Student: A tyrosine sits among acidic residues on a strand of Immunity protein 8 from Bacillales. How does this antibody Fv meet it?

The target is: MIKILSLIRDYEDWGEGEDDFVVQYELQIGLENSADYSNFSFDVISPKRLERSICDKDIEIGYGLMIMTDFNTKLVEHTVERLVRMSFGKDYDETVCQLSRYFRRRMDRDD

The starting design is: VH: QVQLVQSGAEVKKPGSSVKVSCKASGYTFTNYVMHWVRQAPGQGLEWMGWIHAGRDKQQYNEKFKGRVTITADKSTSTAYMELSSLRSEDTAVYYCAREGDILGYWGQGTTVTVSS VL: DIQMTQSPSSLSASVGDRVTITCKASQNKDSLHAWYQQKPGKAPKSLISSGGTLQSGVPSRFSGSGSGTDFTLTISSLQPEDFATYFCQQNYRGLVTFGQGTKVEIK

The two are predicted to dock like this:
């Protein structure tokens, strides 16, 4: 069974107001009782922070972004769970392919 | 394997500074936050701050403002914590620890003794 | 600032006892919580992350629960290797706070 093995914040940058943040997550997906896993990353970013980011670069494509006005840990977690369930394919490889539409595939080996 | 190896014990006089190093291996150093936590003899854990080397960002415990500086050298995968204007109450074991949501990997600790 | 208060500060127990340690945050915030075990002369060891998730190699007799301001660590049947000091931790917007610790001693 495909499951979320971990969902952790590996970076946080908070502004003075509650409407100014970027929080990066690492998402690890795998099979129950298997050594096989896949890593993804995404950023949870506020509109105010995103606007500043665009001004610096002119264009932001939006790949791997989760945009929310007020940070809510449980909402992020529930949204990830829903996207993972919606991405279930016929096998593990198809599921990873579908998830790659939302989350950036992380290819570094962390061990 | 993830490993965090810290510099050796130090004995310092009040008013001086100490700089503790933490060399990381077994993971991509620039991807994760490194925390500094201290523990005075017989006391609990006290968070000092963190650094994300890849993004060149830091956050500090307000208690230490003006006295602590956390830096990193990406080329050596090493984090540093420097504490200035040392006092006797700064006598403690200083730890580096890697993680995002939980501190899952810890260095062996560095004993800093501040005595006149 | 958020303060974390653990109780009790120490306790004596026998092998096989159920042990419960509580941690109370001074404010109800959208934050992450964790539990650590520390033995004398050693670095802390992670036990439980937010949502009660057991860390790798942690026995199932350890469990964590709680919400709002009240959080608990439970050891369902204390073993000899569980005599140690336990710390709770909160992370709110990147600011980390530890409880003062609970020493669990052999009776």
């Amino acid at each position: 069974m495909i499951k979320i093995l971990s969902l952790i914040r590996d970076y946080e940058d908070w502004g003075e107001g509650e409407d100014d943040f970027v929080v990066q997550y690492e998402l690890q997906i795998g099979l129950e009782n298997s050594a096989d896993y896949s890593n993804f990353s995404f950023d949870v970013i506020s509109p105010k922070r995103l606007e500043r980011s665009i001004c610096d670069k002119d264009i932001e494509i939006g790949y791997g972004l989760m945009i929310m006005t007020d940070f809510n840990t449980k909402l992020v977690e529930h949204t990830v769970e829903r996207l993972v369930r919606m991405s279930f394919g016929k096998d593990y490889d198809e599921t990873v392919c579908q998830l790659s539409r939302y989350f950036r595939r992380r290819m570094d080996r962390d061990d | 394997q993830v490993q965090l190896v810290q510099s050796g014990a130090e004995v310092k006089k009040p008013g001086s500074s100490v700089k503790v190093s933490c060399k990381a291996s077994g993971y991509t150093f620039t991807n994760y936050v490194m925390h500094w936590v201290r523990q005075a003899p017989g006391q609990g854990l006290e968070w000092m701050g963190w650094i994300h080397a890849g993004r060149d960002k830091q956050q500090y415990n307000e208690k230490f403002k003006g006295r602590v500086t956390i830096t990193a050298d990406k080329s050596t995968s090493t984090a540093y914590m420097e504490l200035s204007s040392l006092r006797s109450e700064d006598t403690a074991v200083y730890y580096c620890a890697r993680e995002g949501d939980i501190l899952g990997y810890w260095g062996q600790g560095t004993t800093v003794t501040v005595s006149s | 600032d958020i303060q974390m208060t653990q109780s009790p500060s120490s306790l004596s127990a026998s092998v096989g006892d159920r042990v419960t340690i509580t941690c109370k945050a001074s404010q109800n915030k959208d934050s992450l919580h964790a539990w650590y075990q520390q033995k004398p002369g050693k670095a802390p060891k992670s036990l439980i992350s937010s949502g009660g998730t057991l860390q790798s190699g942690v026995p199932s007799r350890f469990s964590g629960s709680g919400s709002g301001t009240d959080f608990t660590l439970t050891i369902s049947s204390l073993q000899p290797e569980d005599f140690a000091t336990y710390f709770c931790q909160q992370n709110y917007r990147g600011l980390v706070t530890f409880g003062q610790g609970t020493k669990v001693e052999i009776k």

Tutor: Structures and outcomes here are all predicted, with nothing measured. Binder residues carry HC or LC for heavy or light chain, target residues have no prefix, and numbering is sequential along each chain. That tyrosine, Y11, lies against HC H52, HC R55 and HC K57 of CDR-H2. The latter two also form salt bridges with D43 and D13, respectively.

Student: What happens with HC N31Y, LC D30Y, LC N91K and LC G94I?

Tutor: This mutant scores far below the start. Originally, LC D30 hydrogen-bonds to T73, while LC N91 and the LC G94 backbone bond to E12. Bulkier residues may disrupt these bonds, but there is no reliable pose to check.

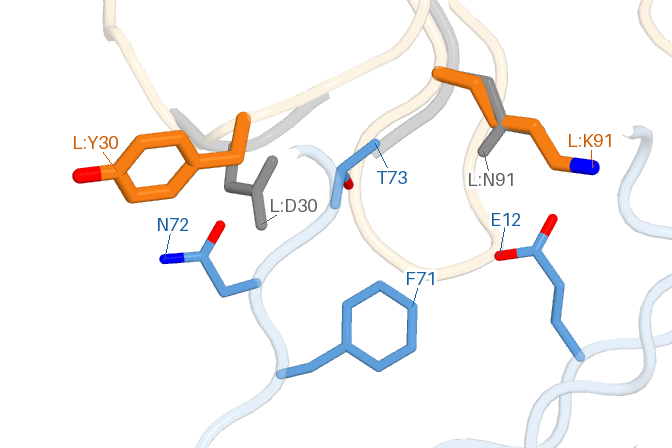
LC D30Y and LC N91K are overlaid on the earlier pose near E12 and T73, with old side chains gray, new ones orange and target residues blue. These views use one predicted model apiece and draw its polar contacts as dashes; the text follows the consensus of the predictions, so the two can differ.

Student: And HC N31R alone, in CDR-H1?

Tutor: It is predicted to be harmless, with no gain. Asparagine only grazes the target; arginine pairs with D108 but also meets positively charged R106, so attraction and repulsion may cancel.

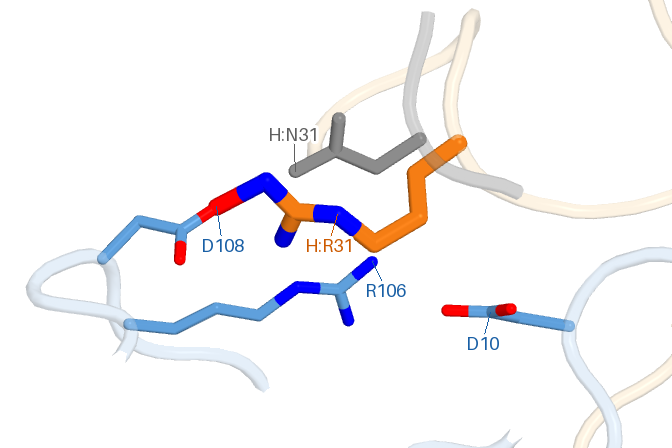
HC N31R is shown with D10, R106 and D108.

Student: What about HC D101E, in CDR-H3?

Tutor: It scores about level. Either acid rests against I8. Elsewhere, HC Y32 loses its bond to E26 and HC R55 its bridge to D43, without evident cost.

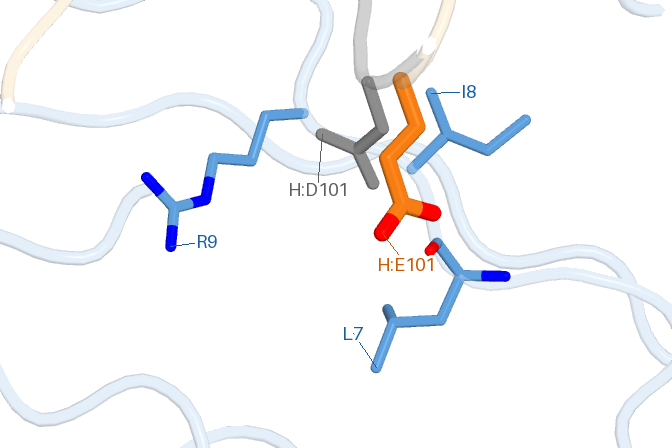
HC D101E appears beside L7, I8 and R9.

Student: How do HC W50R, HC D101I and LC G94Y fare?

Tutor: They are computed to be strongly unfavorable. The original residues contact I8 and E12, but the mutant cannot be placed with confidence, leaving the cause open.

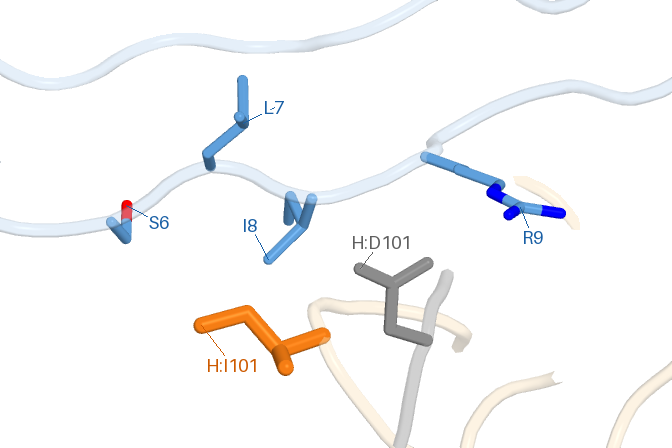
HC D101I is overlaid on the earlier pose near I8 and R9.

Student: Suppose we combine HC Y32N, HC E99L, LC D30T and LC G94H?

Tutor: That is far inferior by the score. Hydrogen bonds to E26, T73 and E12 are all at risk, though no dependable structure shows which are lost.

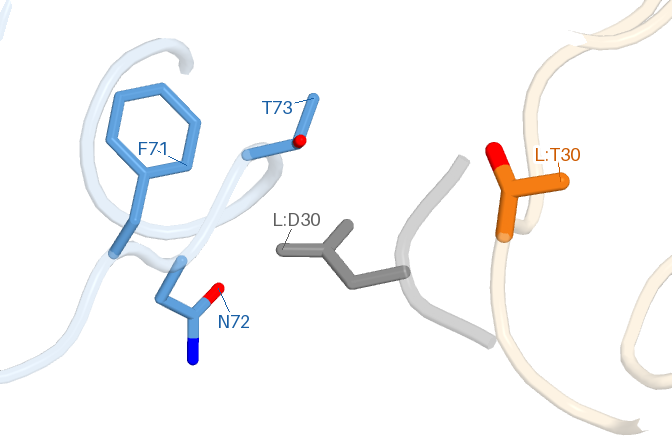
LC D30T is overlaid on the earlier pose near F71, N72 and T73.

Student: What does HC G26Y do?

Tutor: It is computed to be neutral, so the start remains the working design. This CDR-H1 glycine just brushes D111, and the tyrosine ring finds no lasting partner.

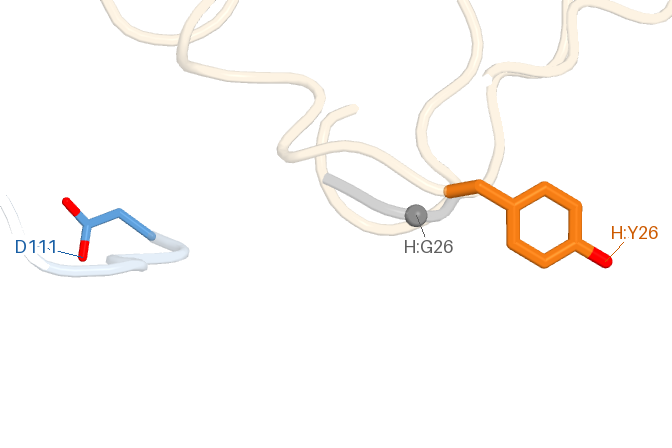
HC G26Y is shown with D111.

Student: And HC K57R?

Tutor: It is predicted to be helpful and enters the working design. Arginine keeps the D13 salt bridge while giving up lysine's contact with Y11; its broad guanidinium group may suit the carboxylate better. Other contacts shift too: LC R93 gains a bridge to E18, HC R55 nears like-charged R104, and bonds to E26 and the T73 backbone disappear. The cause may therefore not be local.

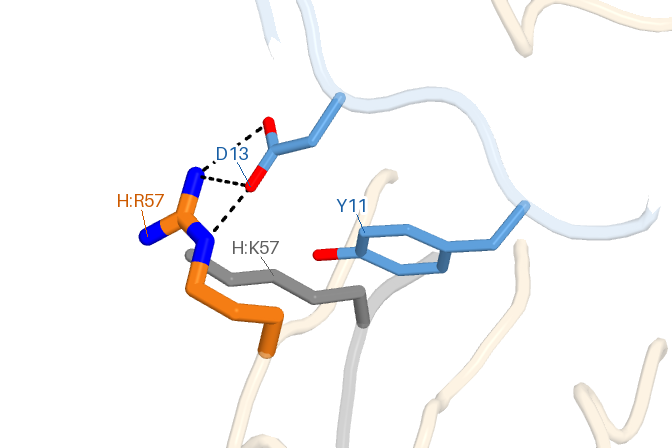
HC K57R appears with Y11 and D13.

Student: What of HC G26P, HC N31K, LC D30Y and LC S31R?

Tutor: The mutant scores far below the working design and has no trustworthy pose. It replaces the aspartate bonded to T73 and puts a positive charge near R9, either of which might hurt.

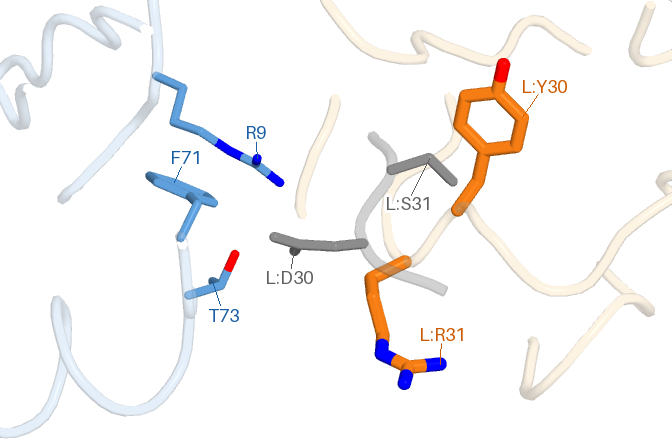
LC D30Y and LC S31R are overlaid on the earlier pose near R9, F71 and T73.

Student: How about HC G26T, HC Y27W and LC S31A?

Tutor: The score hardly moves, and they are not kept. Where contact was faint or absent, threonine bonds to D110 and tryptophan leans on D108; alanine, like serine, skims R9. Extra contacts need not improve a design.

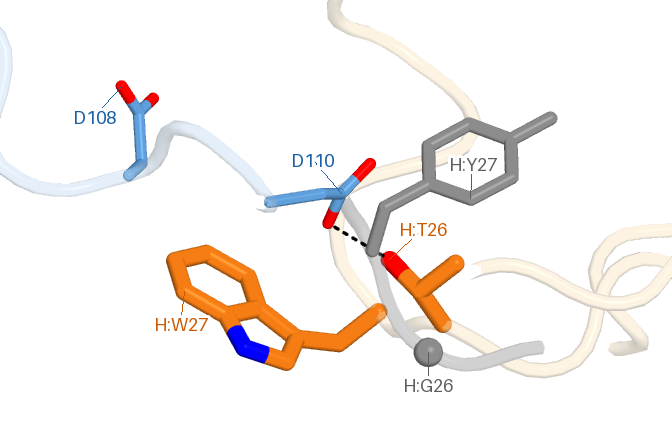
HC Y27W and HC G26T appear near D108 and D110, with the old binder overlaid on the new pose.

Student: What follows from HC G100H, HC D101E and LC N91L?

Tutor: This mutant is superior by the score and becomes the working design. Glycine scarcely reaches I8, whereas histidine lies against it and hydrogen-bonds to E26. The glutamate also settles against I8, and the leucine in CDR-L3 grazes E12. Histidine's polar ring plausibly suits a nonpolar residue beside an acid, but no mutant isolates it.

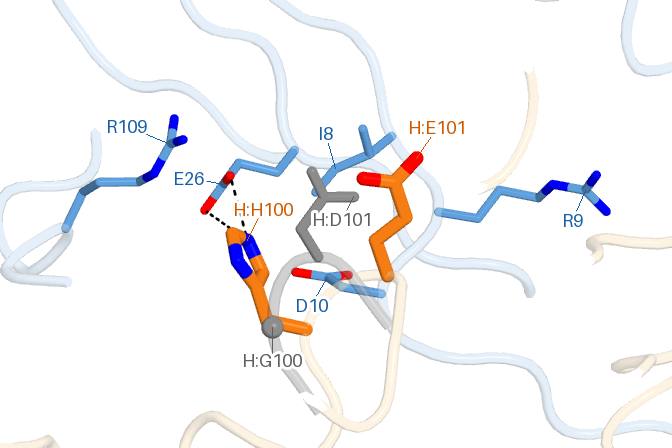
HC G100H and HC D101E are shown with I8, D10 and E26.

Student: And HC N31Y, HC Y32F, HC R55D and LC S31F?

Tutor: They are predicted to be very harmful. HC R55 touches Y11, bonds to Q24 and pairs with D43, so aspartate could turn attraction into repulsion. With four substitutions and no credible pose, that remains an inference.

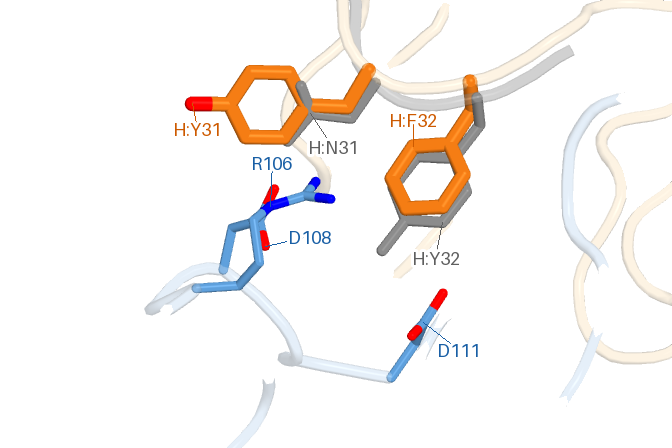
HC N31Y and HC Y32F are overlaid on the earlier pose near R106, D108 and D111.

Student: What about HC H52P, LC D30N and LC G94S?

Tutor: By the score they are far inferior, and the binder's placement is uncertain. Proline removes a ring from Y11, asparagine removes a charge near R9 and T73, and serine may restrict the loop near E12. Any could contribute.

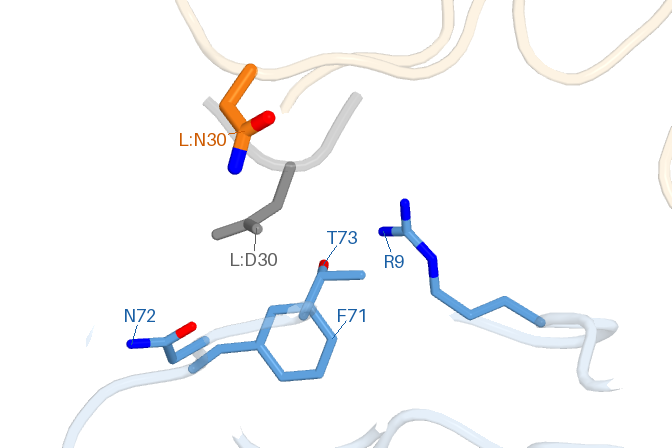
LC D30N is overlaid on the earlier pose near R9, F71 and T73.

Student: What does HC G104A do in CDR-H3?

Tutor: It is computed to be neutral and is set aside. Neither glycine nor alanine makes sustained contact with the target.

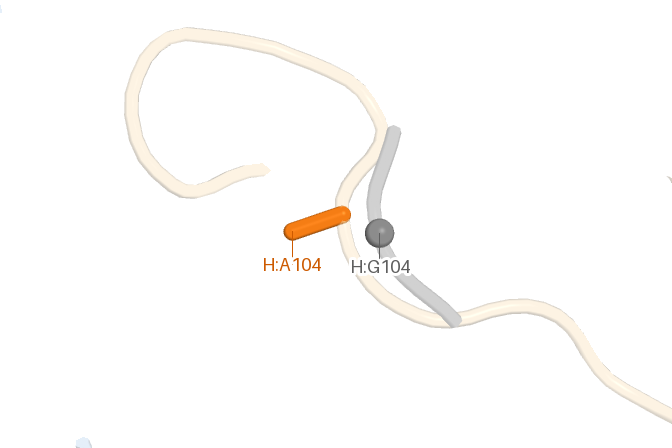
HC G104A is shown with no target residue close enough to draw.

Student: How do HC W50F, HC R57K and LC S31V compare?

Tutor: They score below the working design. The smaller ring loses most of tryptophan's contact with Y11, and valine loses serine's light touch on R9. Lysine still bridges to D13 and regains Y11, but it reverses an earlier favorable substitution, so the ring cannot take sole blame.

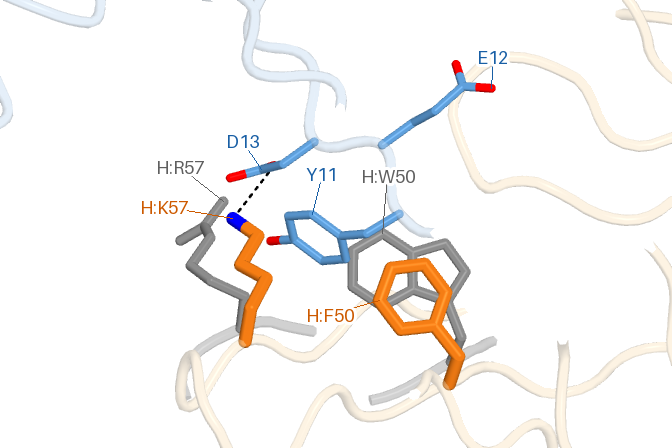
HC R57K and HC W50F appear with Y11, E12 and D13.

Student: And HC N31F?

Tutor: It is predicted to be harmless but no better, and is not kept. A hydrogen bond to D108 gives way to packing against R106 and D108 and a backbone bond to R106, apparently an even trade.

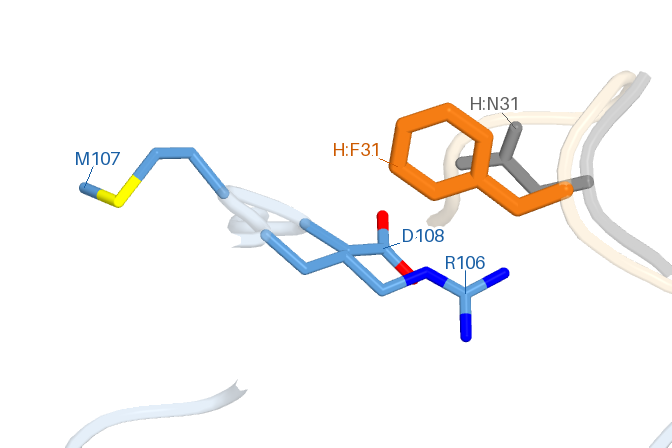
HC N31F is shown with R106, M107 and D108.

Student: What happens with HC V33A, HC Q58T, HC E99R and HC G104A?

Tutor: The combination is computed to be favorable and is carried forward. Glutamate only brushes D10; arginine lies along it, bonds to the R9 backbone and forms a salt bridge with E12. The other new residues make no persistent contact. Reversing the charge beside this acidic strand is the likeliest explanation, though it is never tested alone.

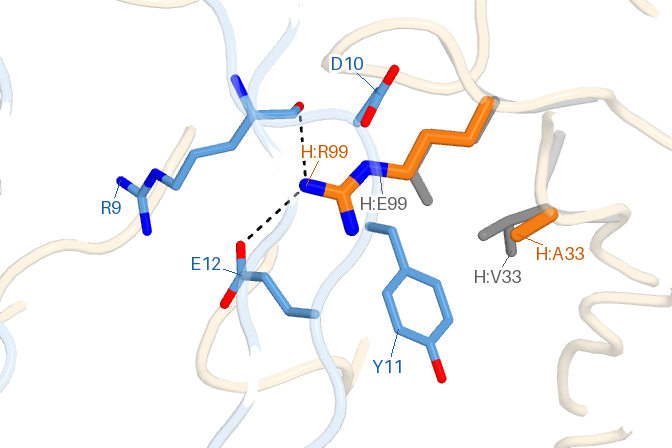
HC E99R and HC V33A appear with R9, D10, Y11 and E12.

Student: Which design is best overall?

Tutor: That one, which scores far above the start with a confidently predicted interface. It carries HC V33A, HC K57R, HC Q58T, HC E99R, HC G100H, HC D101E, HC G104A and LC N91L.

Its sequence is: VH: QVQLVQSGAEVKKPGSSVKVSCKASGYTFTNYAMHWVRQAPGQGLEWMGWIHAGRDRTQYNEKFKGRVTITADKSTSTAYMELSSLRSEDTAVYYCARRHEILAYWGQGTTVTVSS VL: DIQMTQSPSSLSASVGDRVTITCKASQNKDSLHAWYQQKPGKAPKSLISSGGTLQSGVPSRFSGSGSGTDFTLTISSLQPEDFATYFCQQLYRGLVTFGQGTKVEIK

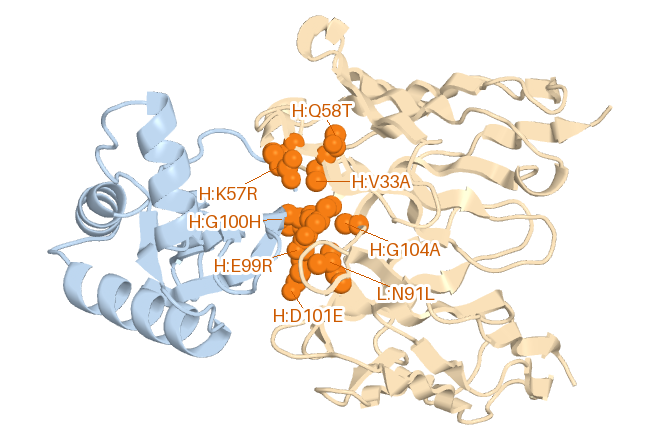
The whole complex shows the target in pale blue, the binder in pale orange and side chains differing from the start as orange spheres.

Student: So what does this target want from a binder?

Tutor: The predictions favor arginines facing its acids: HC R55 at D43, HC R57 at D13, HC R98 at D111, HC R99 at E12 and LC R93 at E18. They also favor rings, with HC W50 and HC H52 against Y11 and HC H100 spanning I8 and E26. Added contacts from CDR-H1 around R106, D108 and D110 bring no computed gain.

They argue for keeping LC D30 beside T73 and glycine at LC 94, and against an acid at HC 55. Every mutant altering those positions scores far lower, although each carries other substitutions too.